# Reshaping a nanobody interface against acyl carrier protein

The target was a bacterial acyl carrier protein: MSVDTKVKDILLEILDIKEEDIVPTATFIDDLGATSIDLVEIFTAFENTFNVRIDSQAGGKVKTVQDAIDLVQAALTQKGAAS

The starting binder was a nanobody, numbered here sequentially rather than by an antibody scheme: QVQLQESGGGLVQAGGSLRLSCAASGTSRGRRTYGWYRQAPGKEREFVAAIDFIYKTEYADSVKGRFTISRDNAKNTVYLQMNSLKPEDTAVYYCAVIVRPRGSYEESTYWGQGTQVTVSS

Modelled complex:
Amino acid sequence: MSVDTKVKDILLEILDIKEEDIVPTATFIDDLGATSIDLVEIFTAFENTFNVRIDSQAGGKVKTVQDAIDLVQAALTQKGAAS
Amino acid sequence: QVQLQESGGGLVQAGGSLRLSCAASGTSRGRRTYGWYRQAPGKEREFVAAIDFIYKTEYADSVKGRFTISRDNAKNTVYLQMNSLKPEDTAVYYCAVIVRPRGSYEESTYWGQGTQVTVSS
């Protein structure tokens, strides 16, 4: 299962949205209606699902769905490089 | 109507592995916690493992390090990977889901019919 698919599944579980709402440019706060608490839960779910650590500063820069996917990809790349 | 169907049970030698699946149907979207429980003959049903809506996992001490719970939300399916099986793992394994519908504080719990796991020595 791809990173994109797993991210989408997590968003659908935590946010009150439809699958069609999840497009790369959608913003969490304005477009998807996420609260600050929702974002904390989303990032926690990313950490648990992908077995990565997400720095709070990096998480704070996430605005869109694509930003979240990029953050997870970057965290996975760092995990693989930190042998 | 929420329905849970377990599969993947069977007979396996001690030290072997099995993967249980539980397919859920009829659930609405909402925050869900999936769990596995087991009941051996003459014993009460006991907790085995759970995974909640933020993918946080919990395991009974007797299975930690040997069993792994996971979920696939797109397929509405939860899995239990059981490694290093022992005769004392012999039981009927039940899937459960706790659902909290959006906009509600009330939770509903649904149970599957169970799948038999038998570990021979």

The site comprised two helical stretches of the target, Asp9 to Ile14 and Glu41 to Thr49, and the loop from Leu15 to Ile17. It mixed acidic side chains with hydrophobic ones. In the binder's CDR1, Arg31 formed salt bridges with target Asp38 and Glu41, while Arg32 paired with Glu13, as did framework Arg71. From CDR2, Phe53, Ile54 and Tyr55 lay against the helices, and Arg102 of CDR3 rested on target Asp16.

All structures and binding effects described here were computed, and experiments might show something different. Each variant was compared with its parent, the best design at that point. Changes always refer to the binder.

## Tyr55Thr

The CDR2 change Tyr55Thr was predicted to be deleterious. The parent's tyrosine lay against target Ile10, whereas the variant could not be placed on the target reliably. A short, branched threonine may simply have been unable to cover the hydrophobic surface that the ring reached.

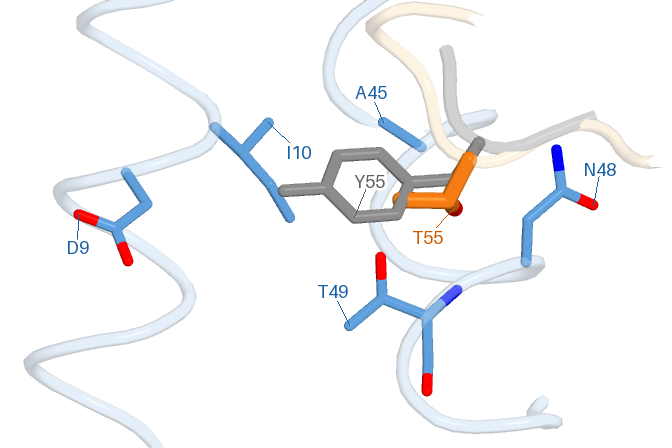
Tyr55Thr laid onto the parent's pose near target Asp9, Ile10, Ala45, Asn48 and Thr49, with the old side chain gray, the new one orange and target residues blue. Here and below, any dashes link polar atoms that lie close in one sampled model; the text goes by what most predictions agree on, which may be fewer bonds.

## Arg29Tyr

For Arg29Tyr, in CDR1, the prediction was also deleterious. Arg29 had only grazed target Leu12, and the variant gave no dependable binding geometry. So marginal a contact does not explain the result, although removing a positive charge near an acidic target may have contributed.

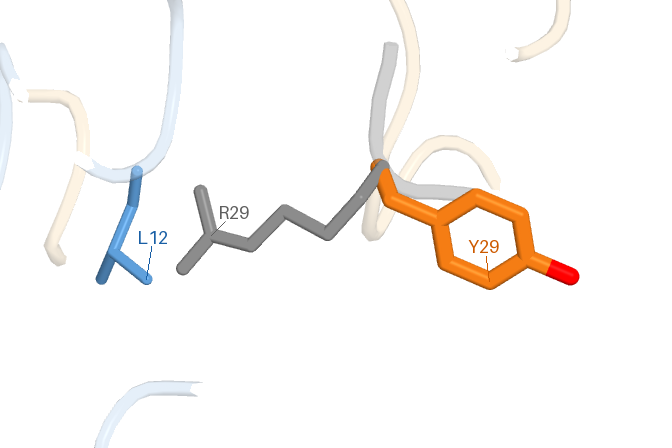
Arg29Tyr laid onto the parent's pose beside target Leu12.

## Tyr55Arg

Tyr55Arg was predicted to have a deleterious effect. It removed the ring that met target Ile10, and the modelled complex became uncertain. Arginine might seem a natural partner for an acidic protein, but this part of CDR2 faced an aliphatic side chain, which offers a charge little in return for shedding its water.

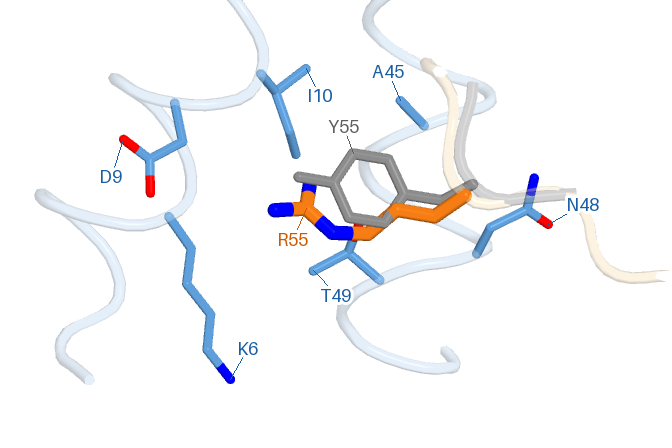
Tyr55Arg superimposed on the parent's pose, with target Lys6, Asp9, Ile10, Ala45, Asn48 and Thr49.

## Tyr55Lys

Lysine at the same position, Tyr55Lys, was likewise predicted to be deleterious. Again no trustworthy pose emerged to show what replaced the contact with target Ile10. Together with threonine and arginine, it suggested that neither a small polar group nor a flexible cation could stand in for the aromatic face.

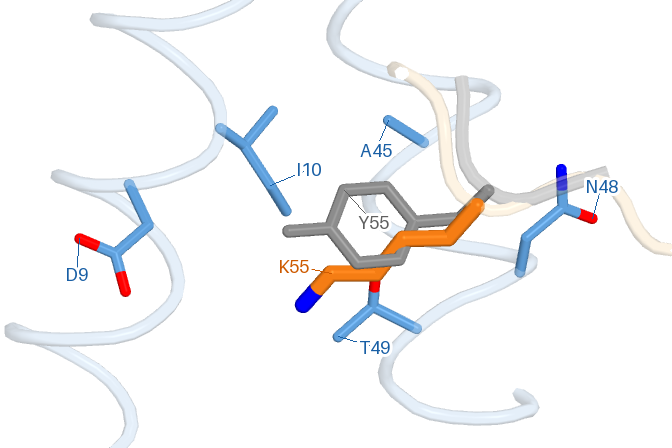
Tyr55Lys in the parent's pose, near target Asp9, Ile10, Ala45, Asn48 and Thr49.

## Phe53Ile/Arg102Gly

The double change Phe53Ile/Arg102Gly was predicted to be deleterious, leaving the starting design as the parent. Phe53 in CDR2 had lain against target Glu13, Ile14 and Glu41, and Arg102 in CDR3 against Asp16. The variant's placement was too uncertain to interpret. Losing the flat ring could have mattered, as could losing the arginine or loosening CDR3 with glycine, but these effects could not be separated.

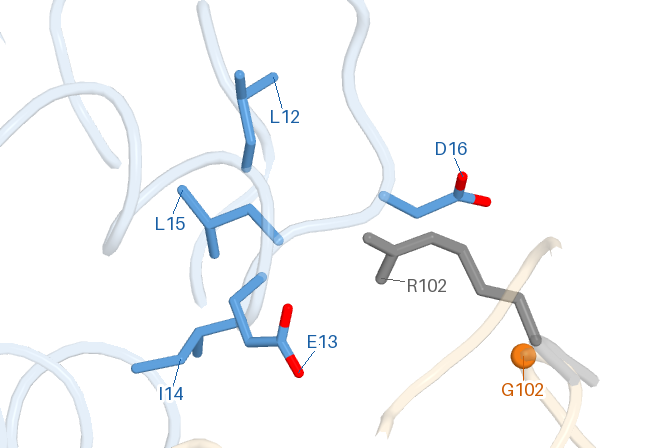
Arg102Gly laid onto the parent's pose, alongside target Leu12 through Asp16.

## Tyr55Trp

Tyr55Trp was predicted to be strongly beneficial and was carried forward. The tryptophan kept the contact with target Ile10 and also reached Glu13, about a helical turn away. The broader indole probably spanned both the isoleucine and the aliphatic stem of the glutamate, which fitted the poor showing of the nonaromatic replacements.

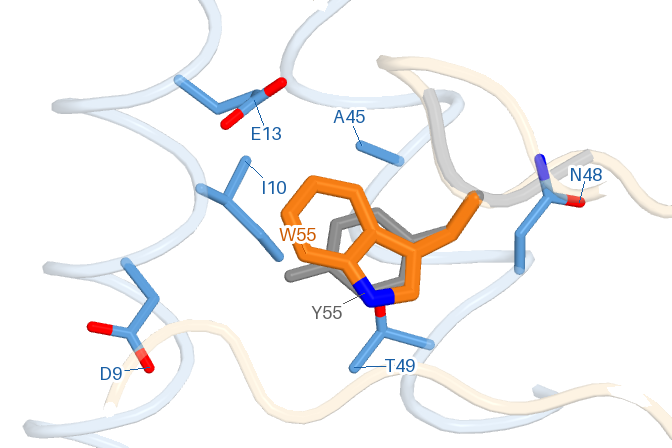
Tyr55Trp among target Asp9, Ile10, Glu13, Ala45, Asn48 and Thr49.

## Arg32Tyr

On the new parent, Arg32Tyr was predicted to be strongly deleterious. This CDR1 residue kept its backbone hydrogen bond to target Glu13 but lost the salt bridge to it, while binder Trp55 gained contact with Asp9. The missing charge pair was a plausible cost, at least with the surrounding loops as they stood in this parent.

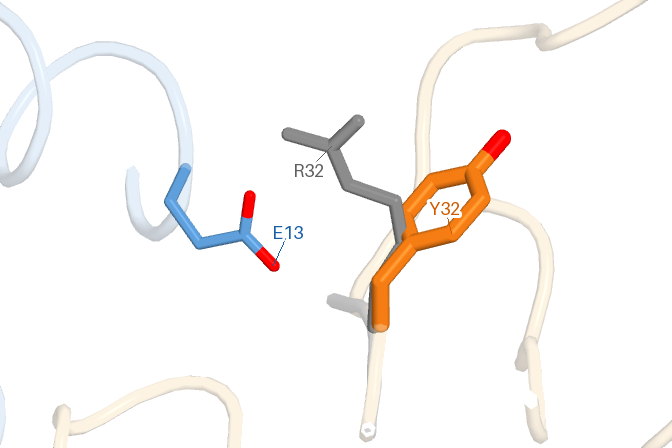
Arg32Tyr beside target Glu13.

## Arg102Leu

A deleterious effect was predicted for Arg102Leu in CDR3. In the Trp55 parent, Arg102 both leaned on target Asp16 and formed a salt bridge with Asp38. Leucine retained only the Asp16 contact, although binder Arg29 now paired with that aspartate. It apparently gave up an ionic interaction without covering any further surface.

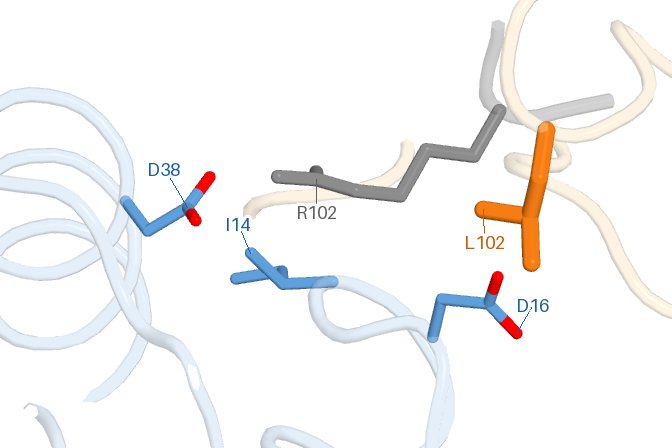
Arg102Leu with target Ile14, Asp16 and Asp38.

## Arg31Tyr/Arg102Lys

Together, Arg31Tyr/Arg102Lys were predicted to be strongly deleterious. Arg31 in CDR1 had bridged to target Asp38 and Glu41 and hydrogen bonded to the Ile14 backbone, whereas tyrosine only brushed Glu13 and Ile14. Lys102 exchanged the arginine's contacts with Asp16 and Asp38 for hydrogen bonds to the backbone of Ile14 and Leu15.

Elsewhere in the binder, Phe53 came away from target Ile14, Arg29 paired with Asp16 and Trp55 reached Asp9. Losing the salt bridges to Asp38 and Glu41 seemed the likeliest cost, and both changes had a part in that.

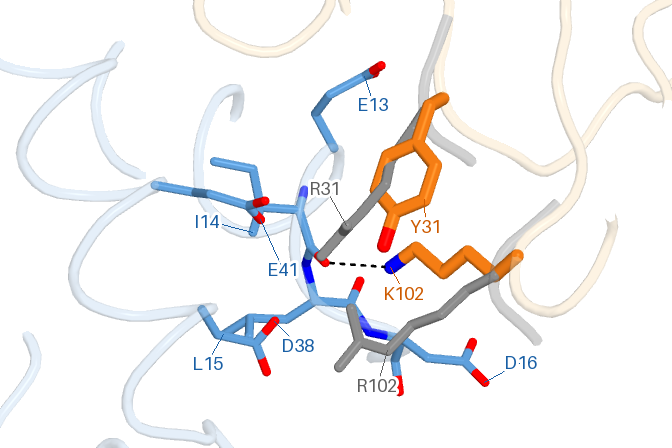
Arg31Tyr/Arg102Lys with target Glu13 through Asp16, Asp38 and Glu41.

## Arg102Phe

Arg102Phe was predicted to be beneficial, and it joined Trp55 in the parent. As with leucine, the salt bridge to target Asp38 disappeared and binder Arg29 paired with Asp16. The ring, however, lay along target Glu13, Ile14, Leu15 and Asp16, where leucine had met Asp16 alone. This wider coverage of the helix end and adjoining loop probably more than repaid the lost charge.

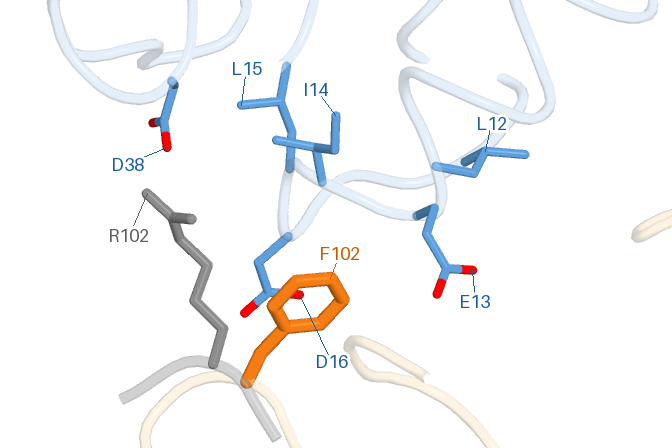
Arg102Phe with target Leu12 through Asp16 and Asp38.

## Phe102Asp

For Phe102Asp the prediction was strongly deleterious. The ring's packing from target Glu13 to Asp16 vanished, and aspartate made no persistent contact in its place. Binder Arg31 also stopped packing against Ile14, while its backbone gained hydrogen bonds to Glu13. A short carboxylate offered little surface and was presumably repelled by the nearby acids.

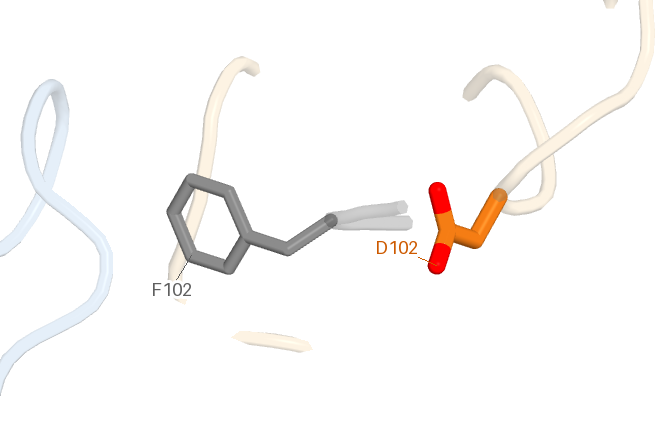
Phe102Asp with the parent laid onto the variant's pose and no target residue near enough to draw.

## Ile54Tyr

In CDR2, Ile54Tyr was predicted to be highly deleterious. Isoleucine had nestled against target Glu41, Thr44 and Ala45, with its backbone hydrogen bonded to Asn48. No reliable complex was obtained with tyrosine. The long, rigid side chain may not have fitted where the loop ran so close to the helix.

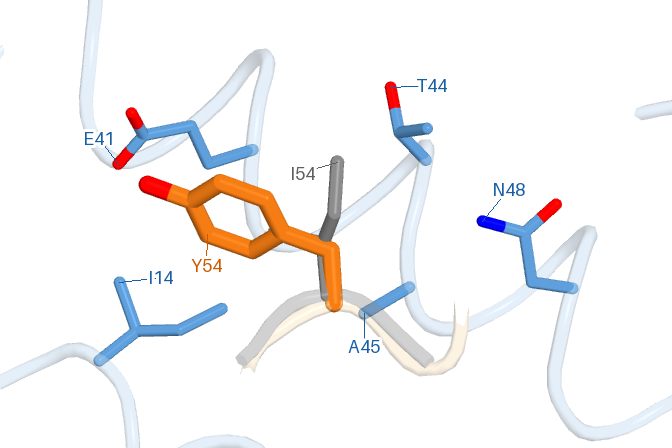
Ile54Tyr laid onto the parent's pose, with target Ile14, Glu41, Thr44, Ala45 and Asn48.

## Gly30Tyr/Trp55Tyr

The variant Gly30Tyr/Trp55Tyr was predicted to be strongly deleterious. In CDR1, Gly30 had hardly met target Glu13, and its replacement packed against Ile14 and Leu15. But Tyr55 merely skimmed Ile10, Asn48 and Thr49, where tryptophan had covered Ile10 and Glu13, and binder Phe102 also lost contact with Glu13. Undoing Tyr55Trp was a likely contributor, given its earlier effect, while the effect of Tyr30 alone remained unknown.

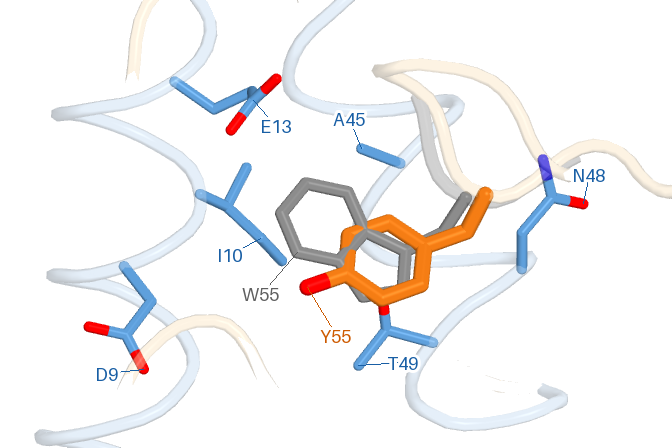
Trp55Tyr among target Asp9, Ile10, Glu13, Ala45, Asn48 and Thr49.

## Arg32Asn/Trp55His

A strongly deleterious effect was also predicted for Arg32Asn/Trp55His. Asn32 kept neither the salt bridge nor the backbone hydrogen bond to target Glu13. His55 still lay against Glu13 and hydrogen bonded to it and to Thr49, but no longer covered Ile10.

The disturbance spread through the binder: Arg31 let go of target Ile14 and Phe53 of Glu13, which framework Asn73 now touched. The new polar contacts apparently did not offset these losses, though neither change could be singled out.

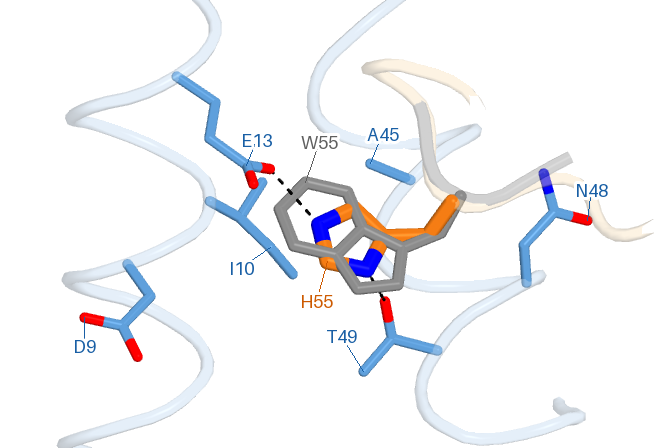
Trp55His with target Asp9, Ile10, Glu13, Ala45, Asn48 and Thr49.

## Arg31Lys/Arg32Tyr

The CDR1 pair Arg31Lys/Arg32Tyr was predicted to be beneficial, and both changes were kept. Lys31 preserved the packing against target Ile14 and the salt bridge with Glu41, giving up those bonds that arginine had made to Asp38 and the Ile14 backbone. Tyr32 held Glu13 through its backbone only. Binder Arg29 traded its salt bridge with Asp16 for hydrogen bonds to the backbone of Leu12 and Leu15, and Phe53 lost contact with Ile14.

Arg32Tyr alone had been predicted to be strongly deleterious, so the value of the Arg32 salt bridge evidently depended on context. CDR1 may have settled differently here, letting Arg29 grip the target's main chain. Lys31 could not take sole credit, since it was never tried alone and Phe102 had also arrived in the meantime.

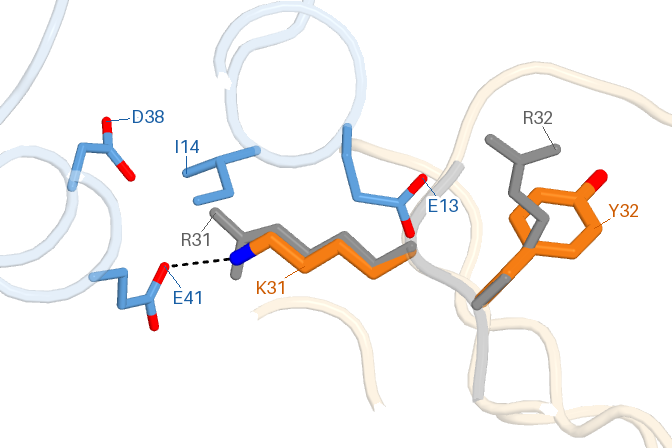
Arg31Lys/Arg32Tyr with target Glu13, Ile14, Asp38 and Glu41.

## Phe53Arg

Phe53Arg was predicted to be severely deleterious. The CDR2 ring had sat against target Glu13 and Glu41, and with arginine no convincing pose was found. Both glutamates already had cationic partners in the binder, Arg71 and Lys31, so the position probably called for flat packing surface more than another charge.

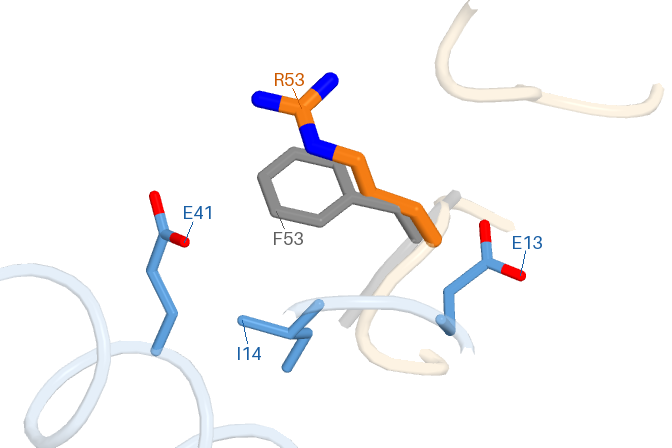
Phe53Arg superimposed on the parent's pose near target Glu13, Ile14 and Glu41.

## Phe102Tyr

The CDR3 change Phe102Tyr was predicted to be neutral, and the parent was retained. Tyrosine still lay along target Glu13, Leu15 and Asp16 and added hydrogen bonds to the backbone of Leu12, Glu13 and Leu15, but it lost the packing against Ile14. That loss and the cost of desolvating a hydroxyl may have cancelled the gain.

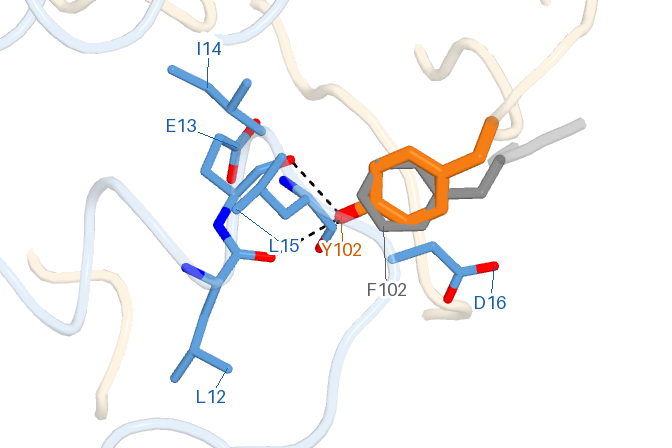
Phe102Tyr alongside target Leu12 through Asp16.

## Arg31Lys/Arg32Tyr/Tyr55Trp/Arg102Phe

The best design carried these four changes and was predicted to be far better than the start, with a confidently modelled interface: QVQLQESGGGLVQAGGSLRLSCAASGTSRGKYTYGWYRQAPGKEREFVAAIDFIWKTEYADSVKGRFTISRDNAKNTVYLQMNSLKPEDTAVYYCAVIVRPFGSYEESTYWGQGTQVTVSS

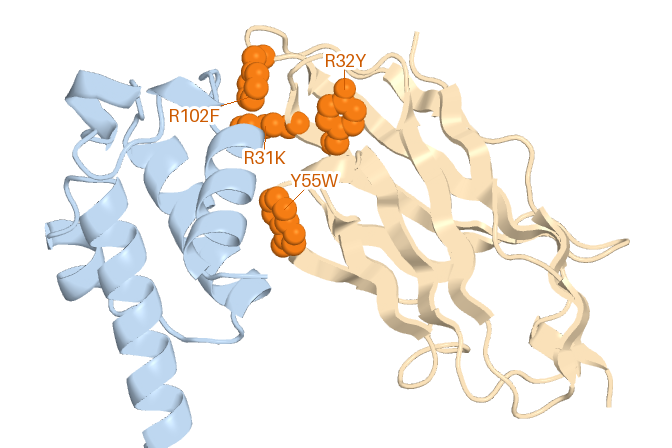
The whole final complex, with the target pale blue, the binder pale orange and the side chains of Arg31Lys/Arg32Tyr/Tyr55Trp/Arg102Phe as orange spheres.

The predictions favored a largely hydrophobic core, despite the target's acidity. In CDR2 that meant a broad aromatic at 55 over target Ile10 and Glu13, a phenyl ring at 53 against Glu13 and Glu41, and a compact aliphatic residue at 54 against Glu41, Thr44 and Ala45. In CDR3, position 102 did best with phenylalanine or tyrosine along target Glu13 to Asp16.

Around that core, the favored design placed a cation at 31 against target Glu41 and used Arg29 to hydrogen bond to the backbone of Leu12, Leu15 and Ile17. Target Glu13 was held by binder Arg71, Asn73 and the backbone of residue 32, where tyrosine was favored only in the company of Lys31 and Phe102.

The predictions argued against small or charged residues at 55, arginine at 53, tyrosine at 29 or 54, and leucine or especially an acid at 102. Above all, they favored keeping aromatic packing over replacing it with charge, even where target carboxylates lay close by.